Side-chain replacements in a nanobody against primosomal replication protein N

The target was primosomal replication protein N from Sutterella.

Target sequence: MNLIEISGTLTSKEEVRYTPAGIPVFEGVFHHRSELTEANRIRKLEYDFPAIAFGALAESLNKAQMGQDVNIRGFLAPRSMKSSKLIVHITELN

Starting nanobody (VHH), numbered sequentially along the chain: EVQLVESGGGLVQPGRSLTLSCAASGFTFRSYDMGWYRQAPGKQRELVAAIRGSSTYYADSVKGRFTISRDNAKNSIYLQMNSLRPEDTALYYCAAAHRNDELDYYWGQGTQVTVSS

Predicted structure:
Amino acid sequence: MNLIEISGTLTSKEEVRYTPAGIPVFEGVFHHRSELTEANRIRKLEYDFPAIAFGALAESLNKAQMGQDVNIRGFLAPRSMKSSKLIVHITELN
Amino acid sequence: EVQLVESGGGLVQPGRSLTLSCAASGFTFRSYDMGWYRQAPGKQRELVAAIRGSSTYYADSVKGRFTISRDNAKNSIYLQMNSLRPEDTALYYCAAAHRNDELDYYWGQGTQVTVSS
């Protein structure tokens, strides 16, 4: 199981580009703010996270307005096999 | 060692044709997606044409004029460029990515195409 759900505000994005298979790519950064309970303590969270998407979803995200709030579903994985840093891979927007 | 070597660039008049070639070595050719990108001075590198198996993609600016093809026996891809325009002037790069790692590209050194009167 590798499934996450996180909210964010789009704060930056790279110019649109395509893979050598002709697939559109979105790369961007979202700002997250929330409160949640961890070990019976309230944690206030605020941070930026990078995310990518491919295909039709990438086309939609490449057209999105800066500052737009979204609910993201996806999974955690490196950007590529050469990286150990986990980022959000977007599979669905709500 | 992965190598991509482009050839076929040159100076041509508007309306003429060129064929670019890219010879690949150092990897299992059938496992890689291949494409042609171009970069004009002061602009970002953009995808021009791509091929995965028998499926092809073309940028809107070149549709109907450019044709990408692939020869697995020669480990090569080609770009047939017809009806060339001055705005097609750029350094053209061959690129390859493994189908399971589509964001880690190998690049050639590029071949210059100049379309001018």

All structures and effects described here were predicted by computation, and none was tested in the laboratory.

The first candidate, G35E in CDR1, was expected to be a weaker binder than the starting design. Gly35 had only grazed target Pro20, and with glutamate there the nanobody could not be placed reliably on the target. A long, charged side chain probably fitted poorly so close to the proline ring. The starting design remained the parent sequence, the one on which further replacements were made.

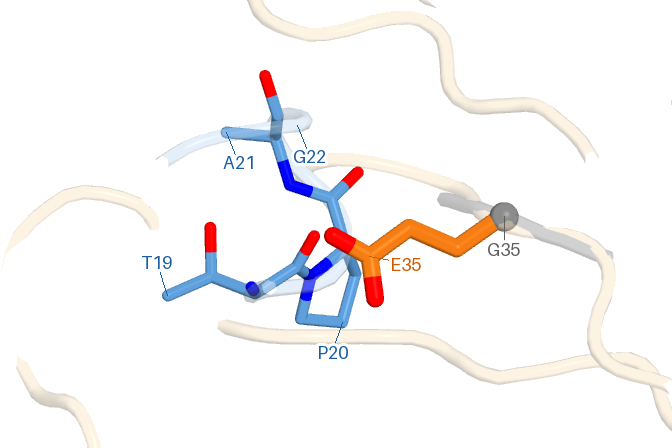
G35E overlaid on the parent's pose near target Thr19 to Gly22, with the old side chain in gray, the new one in orange and target residues in blue. In every panel, a dashed line is a polar contact in that particular model; the discussion ignores those that don't recur across predictions.

D33F/A50L, spanning CDR1 and CDR2, was predicted to diminish binding and was set aside. Binder Asp33 and Ala50 had both rested against target Pro20 and Ala21, whereas the candidate had no well-defined binding position. Either larger side chain may have crowded this target loop.

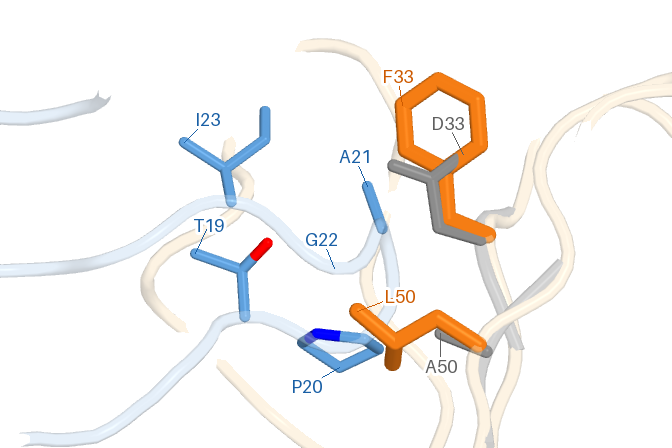
D33F/A50L overlaid on the parent's pose, beside target Thr19 to Ile23.

For D104S/Y105V in CDR3, predicted affinity was higher. Ser104 preserved the aspartate's hydrogen bond to target Ser80 and its contact with Lys82. Val105 gave up the tyrosine's hydrogen bond to target Arg17 but stayed against Pro20, a suitable partner for a compact nonpolar group. Elsewhere, binder Glu102 gained hydrogen bonds to target Thr19 and the Ala21 backbone, while binder Ala50 eased away from Pro20 and Arg52 from Ala21. CDR3 may have settled more favorably, though neither replacement could be credited alone. This candidate became the parent sequence.

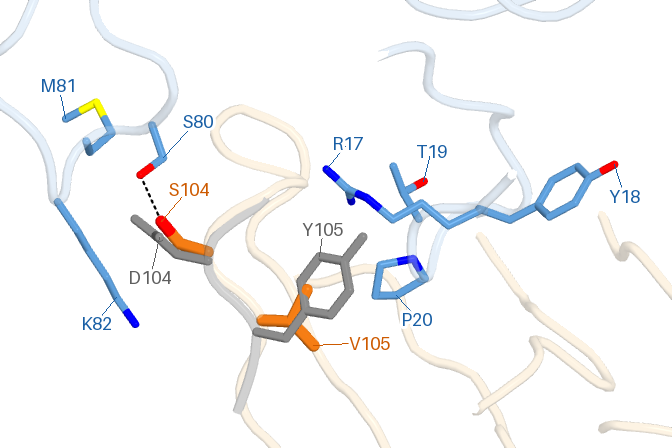
D104S/Y105V with target Arg17, Pro20, Ser80 and Lys82.

R99P/S104N, also in CDR3, was predicted to boost binding. Neither arginine nor proline at position 99 made a lasting contact with the target. Asn104 still lay against target Lys82 and now hydrogen-bonded to it instead of Ser80, while the recently gained hydrogen bonds of binder Glu102 disappeared. An amide oxygen is a good acceptor for lysine, and proline can stiffen a loop, so either change could have contributed. Both were carried forward.

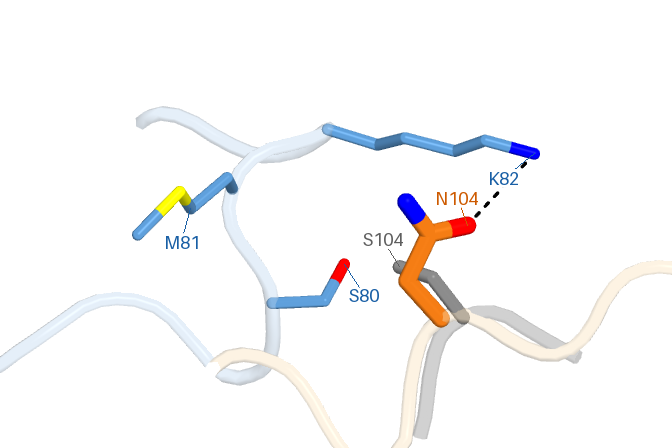
S104N beside target Ser80, Met81 and Lys82.

G35D/A97W, in CDR1 and CDR3, was predicted to weaken binding greatly. In the parent sequence, Ala97 sat against target Pro20 and Gly35 lay just within reach of it. The candidate gave no dependable model of the complex and was dropped. As with G35E, the likely difficulty was that larger groups filled space needed by the proline.

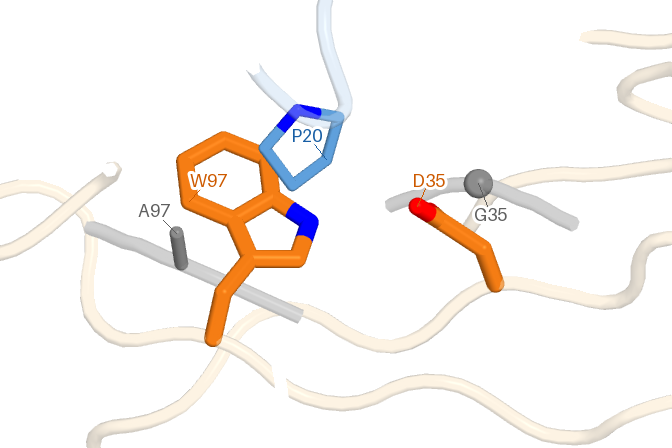
G35D/A97W around target Pro20.

The CDR2 candidate I51V/R52Y was expected to be a weaker binder and was not kept. Position 51 only brushed target Pro20 with either side chain. Tyr52 settled against target Ala21, where arginine had made only glancing contact with Ala21 and Ile23. These contacts did not explain the decline.

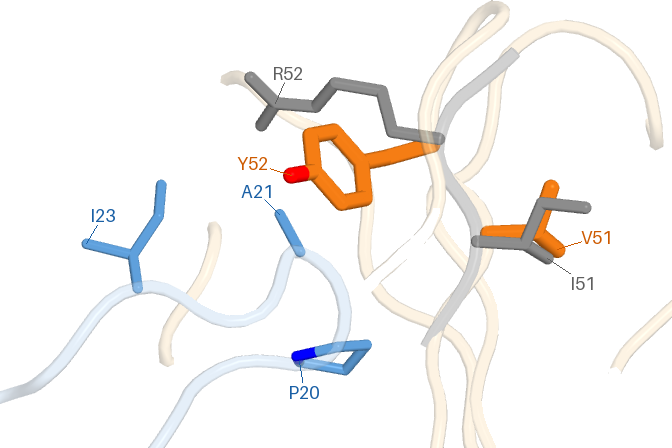
I51V/R52Y with target Pro20, Ala21 and Ile23.

With A50I/D101R, in CDR2 and CDR3, predicted affinity was much lower. Binder Ala50 had adjoined target Pro20 and Ala21, while Asp101 had lain against target Ser80 and Met81 and hydrogen-bonded to the Met81 backbone. No convincing bound arrangement remained. Isoleucine may have been too bulky, and an arginine side chain cannot accept a hydrogen bond as aspartate does. The parent sequence was retained.

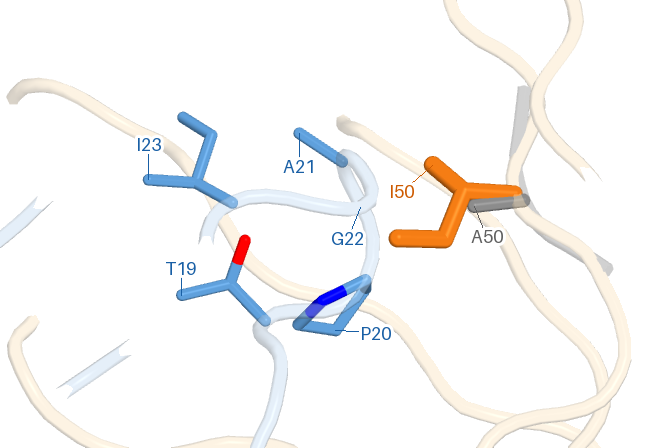
A50I overlaid on the parent's pose, near target Thr19 to Ile23.

The single CDR1 replacement D33M was predicted to diminish binding sharply and was discarded. Asp33 had fitted against target Pro20 and Ala21, but methionine left the nanobody's placement uncertain. Here the loss could be assigned to one position. Although its target neighbors were nonpolar, the site apparently favored the shortness or polarity of aspartate over a longer hydrophobic chain.

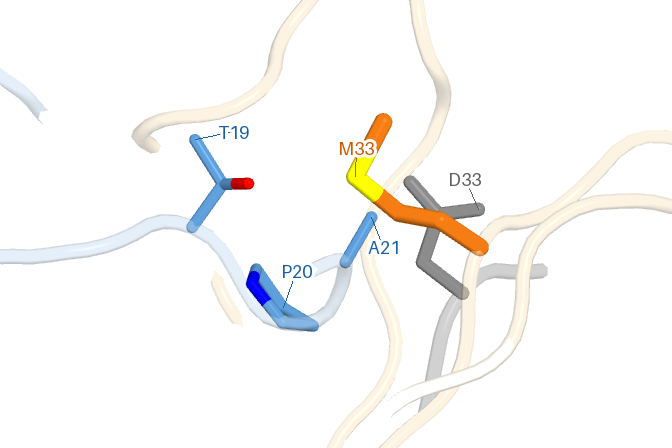
D33M beside target Thr19, Pro20 and Ala21.

Y57K in CDR2 was predicted to strengthen binding. Lysine lay against target Gly22 just as tyrosine had, and binder Arg52 regained close contact with target Ala21. A flexible chain in place of a broad ring may have let CDR2 fit more closely around this turn of the target. Lys57 joined the parent sequence.

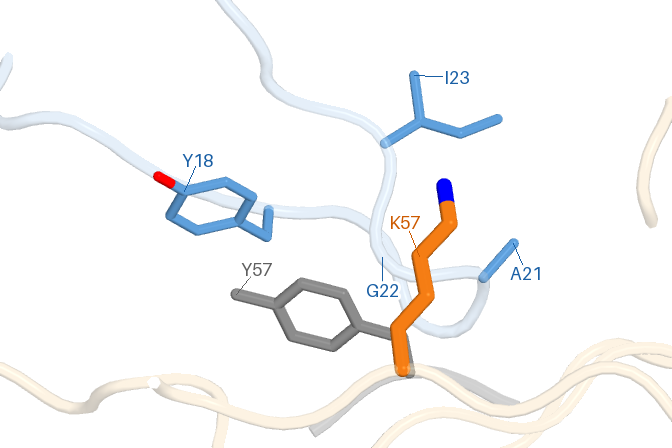
Y57K with target Tyr18, Ala21, Gly22 and Ile23.

For K57Y/N104D, in CDR2 and CDR3, predicted affinity was lower. The restored tyrosine still met target Gly22, but binder Arg52 again drew back from Ala21. Asp104 formed a salt bridge with target Lys82 in place of the asparagine's hydrogen bond, and binder Glu102 gained contact and a hydrogen bond with target Thr19. Undoing Y57K could have accounted for the result, so the salt bridge was not shown to be harmful. Neither replacement was kept.

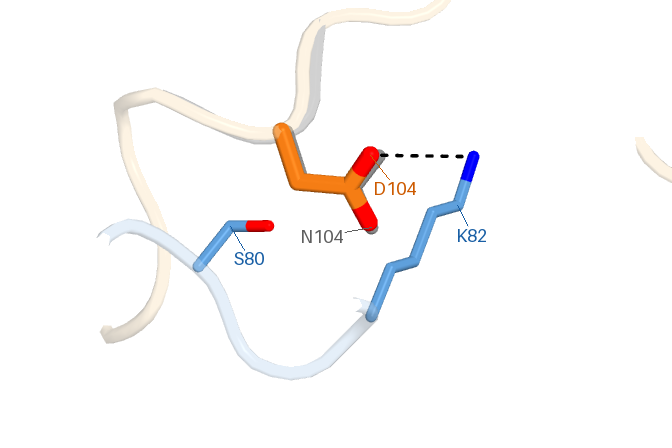
N104D beside target Ser80 and Lys82.

The CDR3 candidate A95V/E102L was expected to be a far weaker binder. Val95 pressed against target Pro20, which alanine had scarcely reached, and Leu102 made firmer contact with target Thr19 and Phe54 than glutamate had. Binder Lys57 also gained a hydrogen bond to the target Gly22 backbone, and Leu103 reached target Ile52. However, Tyr37 in the nanobody framework lost both its hydrogen bond to the Thr19 backbone and its contact with Pro20. Valine may have displaced the proline from Tyr37, at a cost that the added contacts did not repay. The parent sequence stayed as it was.

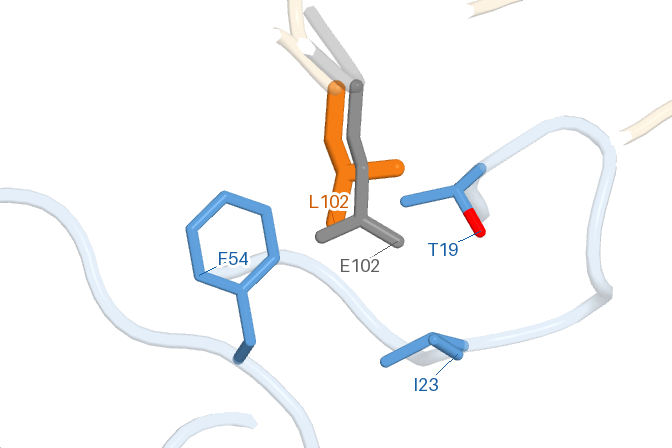
E102L with target Thr19, Ile23 and Phe54.

I51L/D101S, in CDR2 and CDR3, was predicted to weaken binding severely and was rejected. No reliable complex emerged. Because binder Ile51 had hardly touched target Pro20, the more plausible cause was the loss of Asp101, whose hold on target Ser80 and Met81 a shorter, neutral serine might not reproduce.

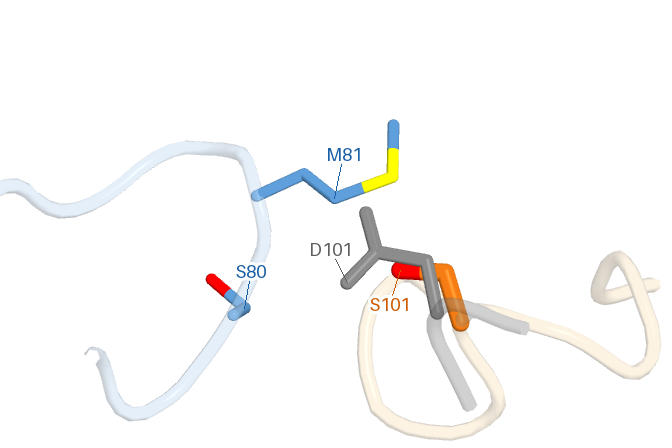
D101S beside target Ser80 and Met81.

With the adjacent CDR3 replacements D101S/E102F, predicted affinity was far lower, and the pair was not adopted. The binding geometry was again unresolved. The aspartate that bonded to the target Met81 backbone was gone, and a large ring replaced Glu102, which had only skirted target Thr19, Pro20, Ile23 and Phe54. The two effects could not be separated.

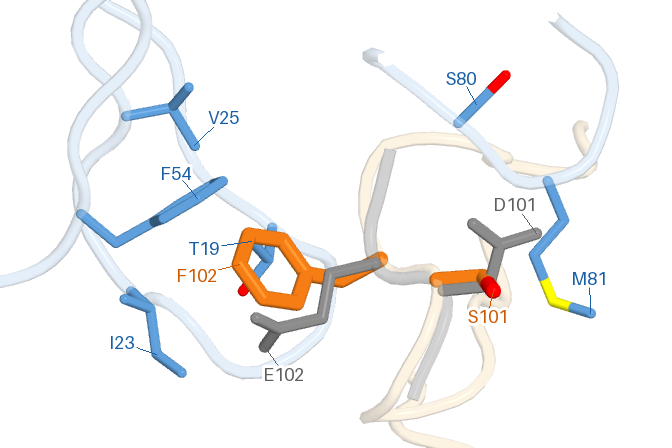
D101S/E102F with target Thr19, Ile23, Val25, Phe54, Ser80 and Met81.

D33I/E102V, in CDR1 and CDR3, was predicted to diminish binding greatly, leaving the parent sequence unchanged. The candidate could not be positioned with any certainty. Given the result for D33M, removing Asp33 from its place against target Pro20 and Ala21 may have been sufficient, although valine at the loosely engaged position 102 could also have contributed.

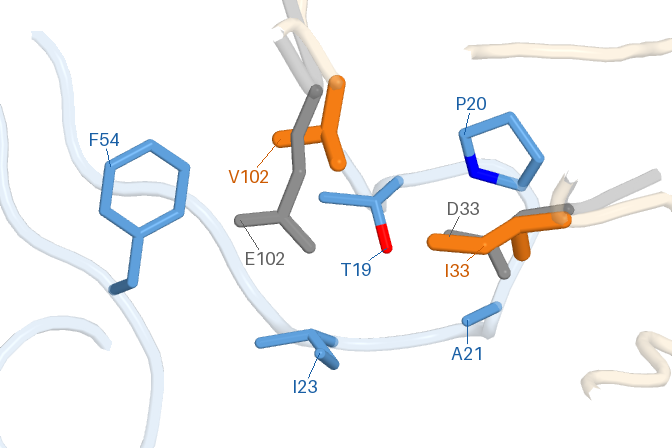
D33I/E102V with target Thr19, Pro20, Ala21, Ile23 and Phe54.

R52T/K57V in CDR2 was expected to give a weaker binder and was passed over. Thr52 still met target Ala21, Val57 still met Gly22, and binder Glu102 gained contact with target Thr19. The contacts thus offered no clear explanation, though the length or positive charge of the original side chains may have mattered.

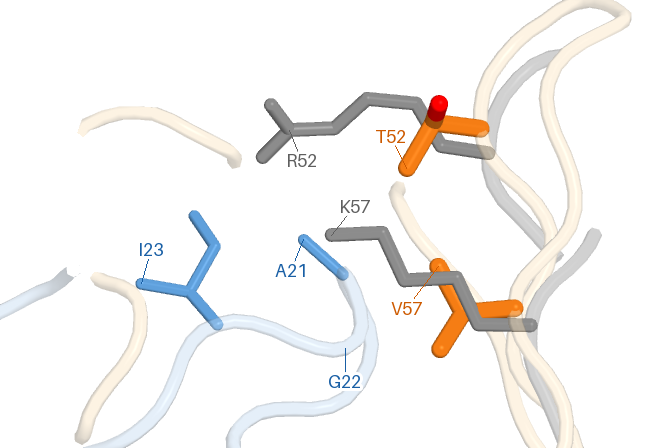
R52T/K57V beside target Ala21, Gly22 and Ile23.

N104Y in CDR3 was predicted to weaken binding. Tyrosine kept the contact and hydrogen bond with target Lys82 and also leaned on Ser80, while binder Glu102 gained contact and a hydrogen bond with target Thr19. Nothing in these gains accounted for the result. The large ring may simply have been harder to accommodate than asparagine, which was retained.

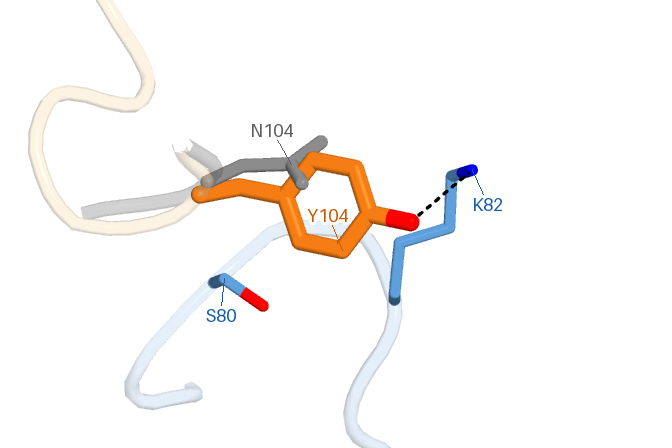
N104Y beside target Ser80 and Lys82.

The best design overall carried Y57K/R99P/D104N/Y105V. Its predicted affinity was much higher than that of the starting nanobody, and its interface was modelled with confidence.

Final sequence: EVQLVESGGGLVQPGRSLTLSCAASGFTFRSYDMGWYRQAPGKQRELVAAIRGSSTKYADSVKGRFTISRDNAKNSIYLQMNSLRPEDTALYYCAAAHPNDELNVYWGQGTQVTVSS

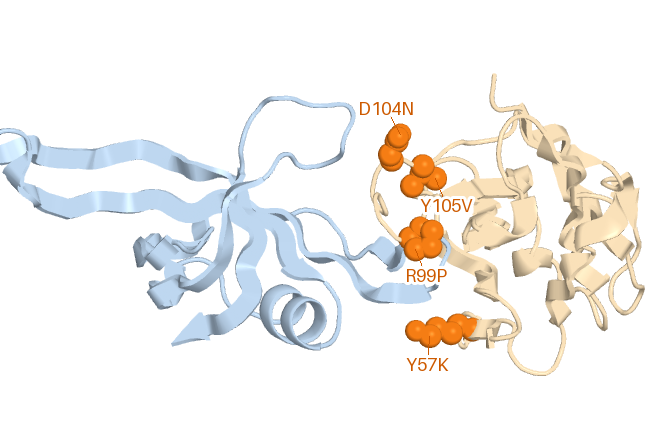
The whole final complex, with the target in pale blue, the binder in pale orange and side chains that differ from the start as orange spheres.

Taken together, the predictions favored a binder that cradled target Pro20 and Ala21 without crowding them. Binder Asp33, Ala50, Arg52, Ala97 and Val105 lined this site, with small Gly35 and Ala95 leaving room. Framework Tyr37 touched the proline and hydrogen-bonded to the backbone of target Tyr18 and Thr19, supported by binder Leu47 against Tyr18 and Gln44 against target Glu15. Beside target Gly22, position 57 did better with lysine than with tyrosine.

On the rest of the surface, the favored CDR3 placed hydrophobic Leu103 against target Val25, Phe54 and Arg79, a hydrogen-bonding Asp101 at the Met81 backbone, and a compact polar residue such as Asn104 at Lys82. The predictions argued most directly against glutamate at binder position 35, methionine at 33 and tyrosine at 104. Paired replacements also cautioned against enlarging positions 50, 95 or 97, removing Asp101, or making position 102 hydrophobic. Added contacts alone were a poor guide to predicted affinity, particularly when those of Tyr37 were lost in exchange.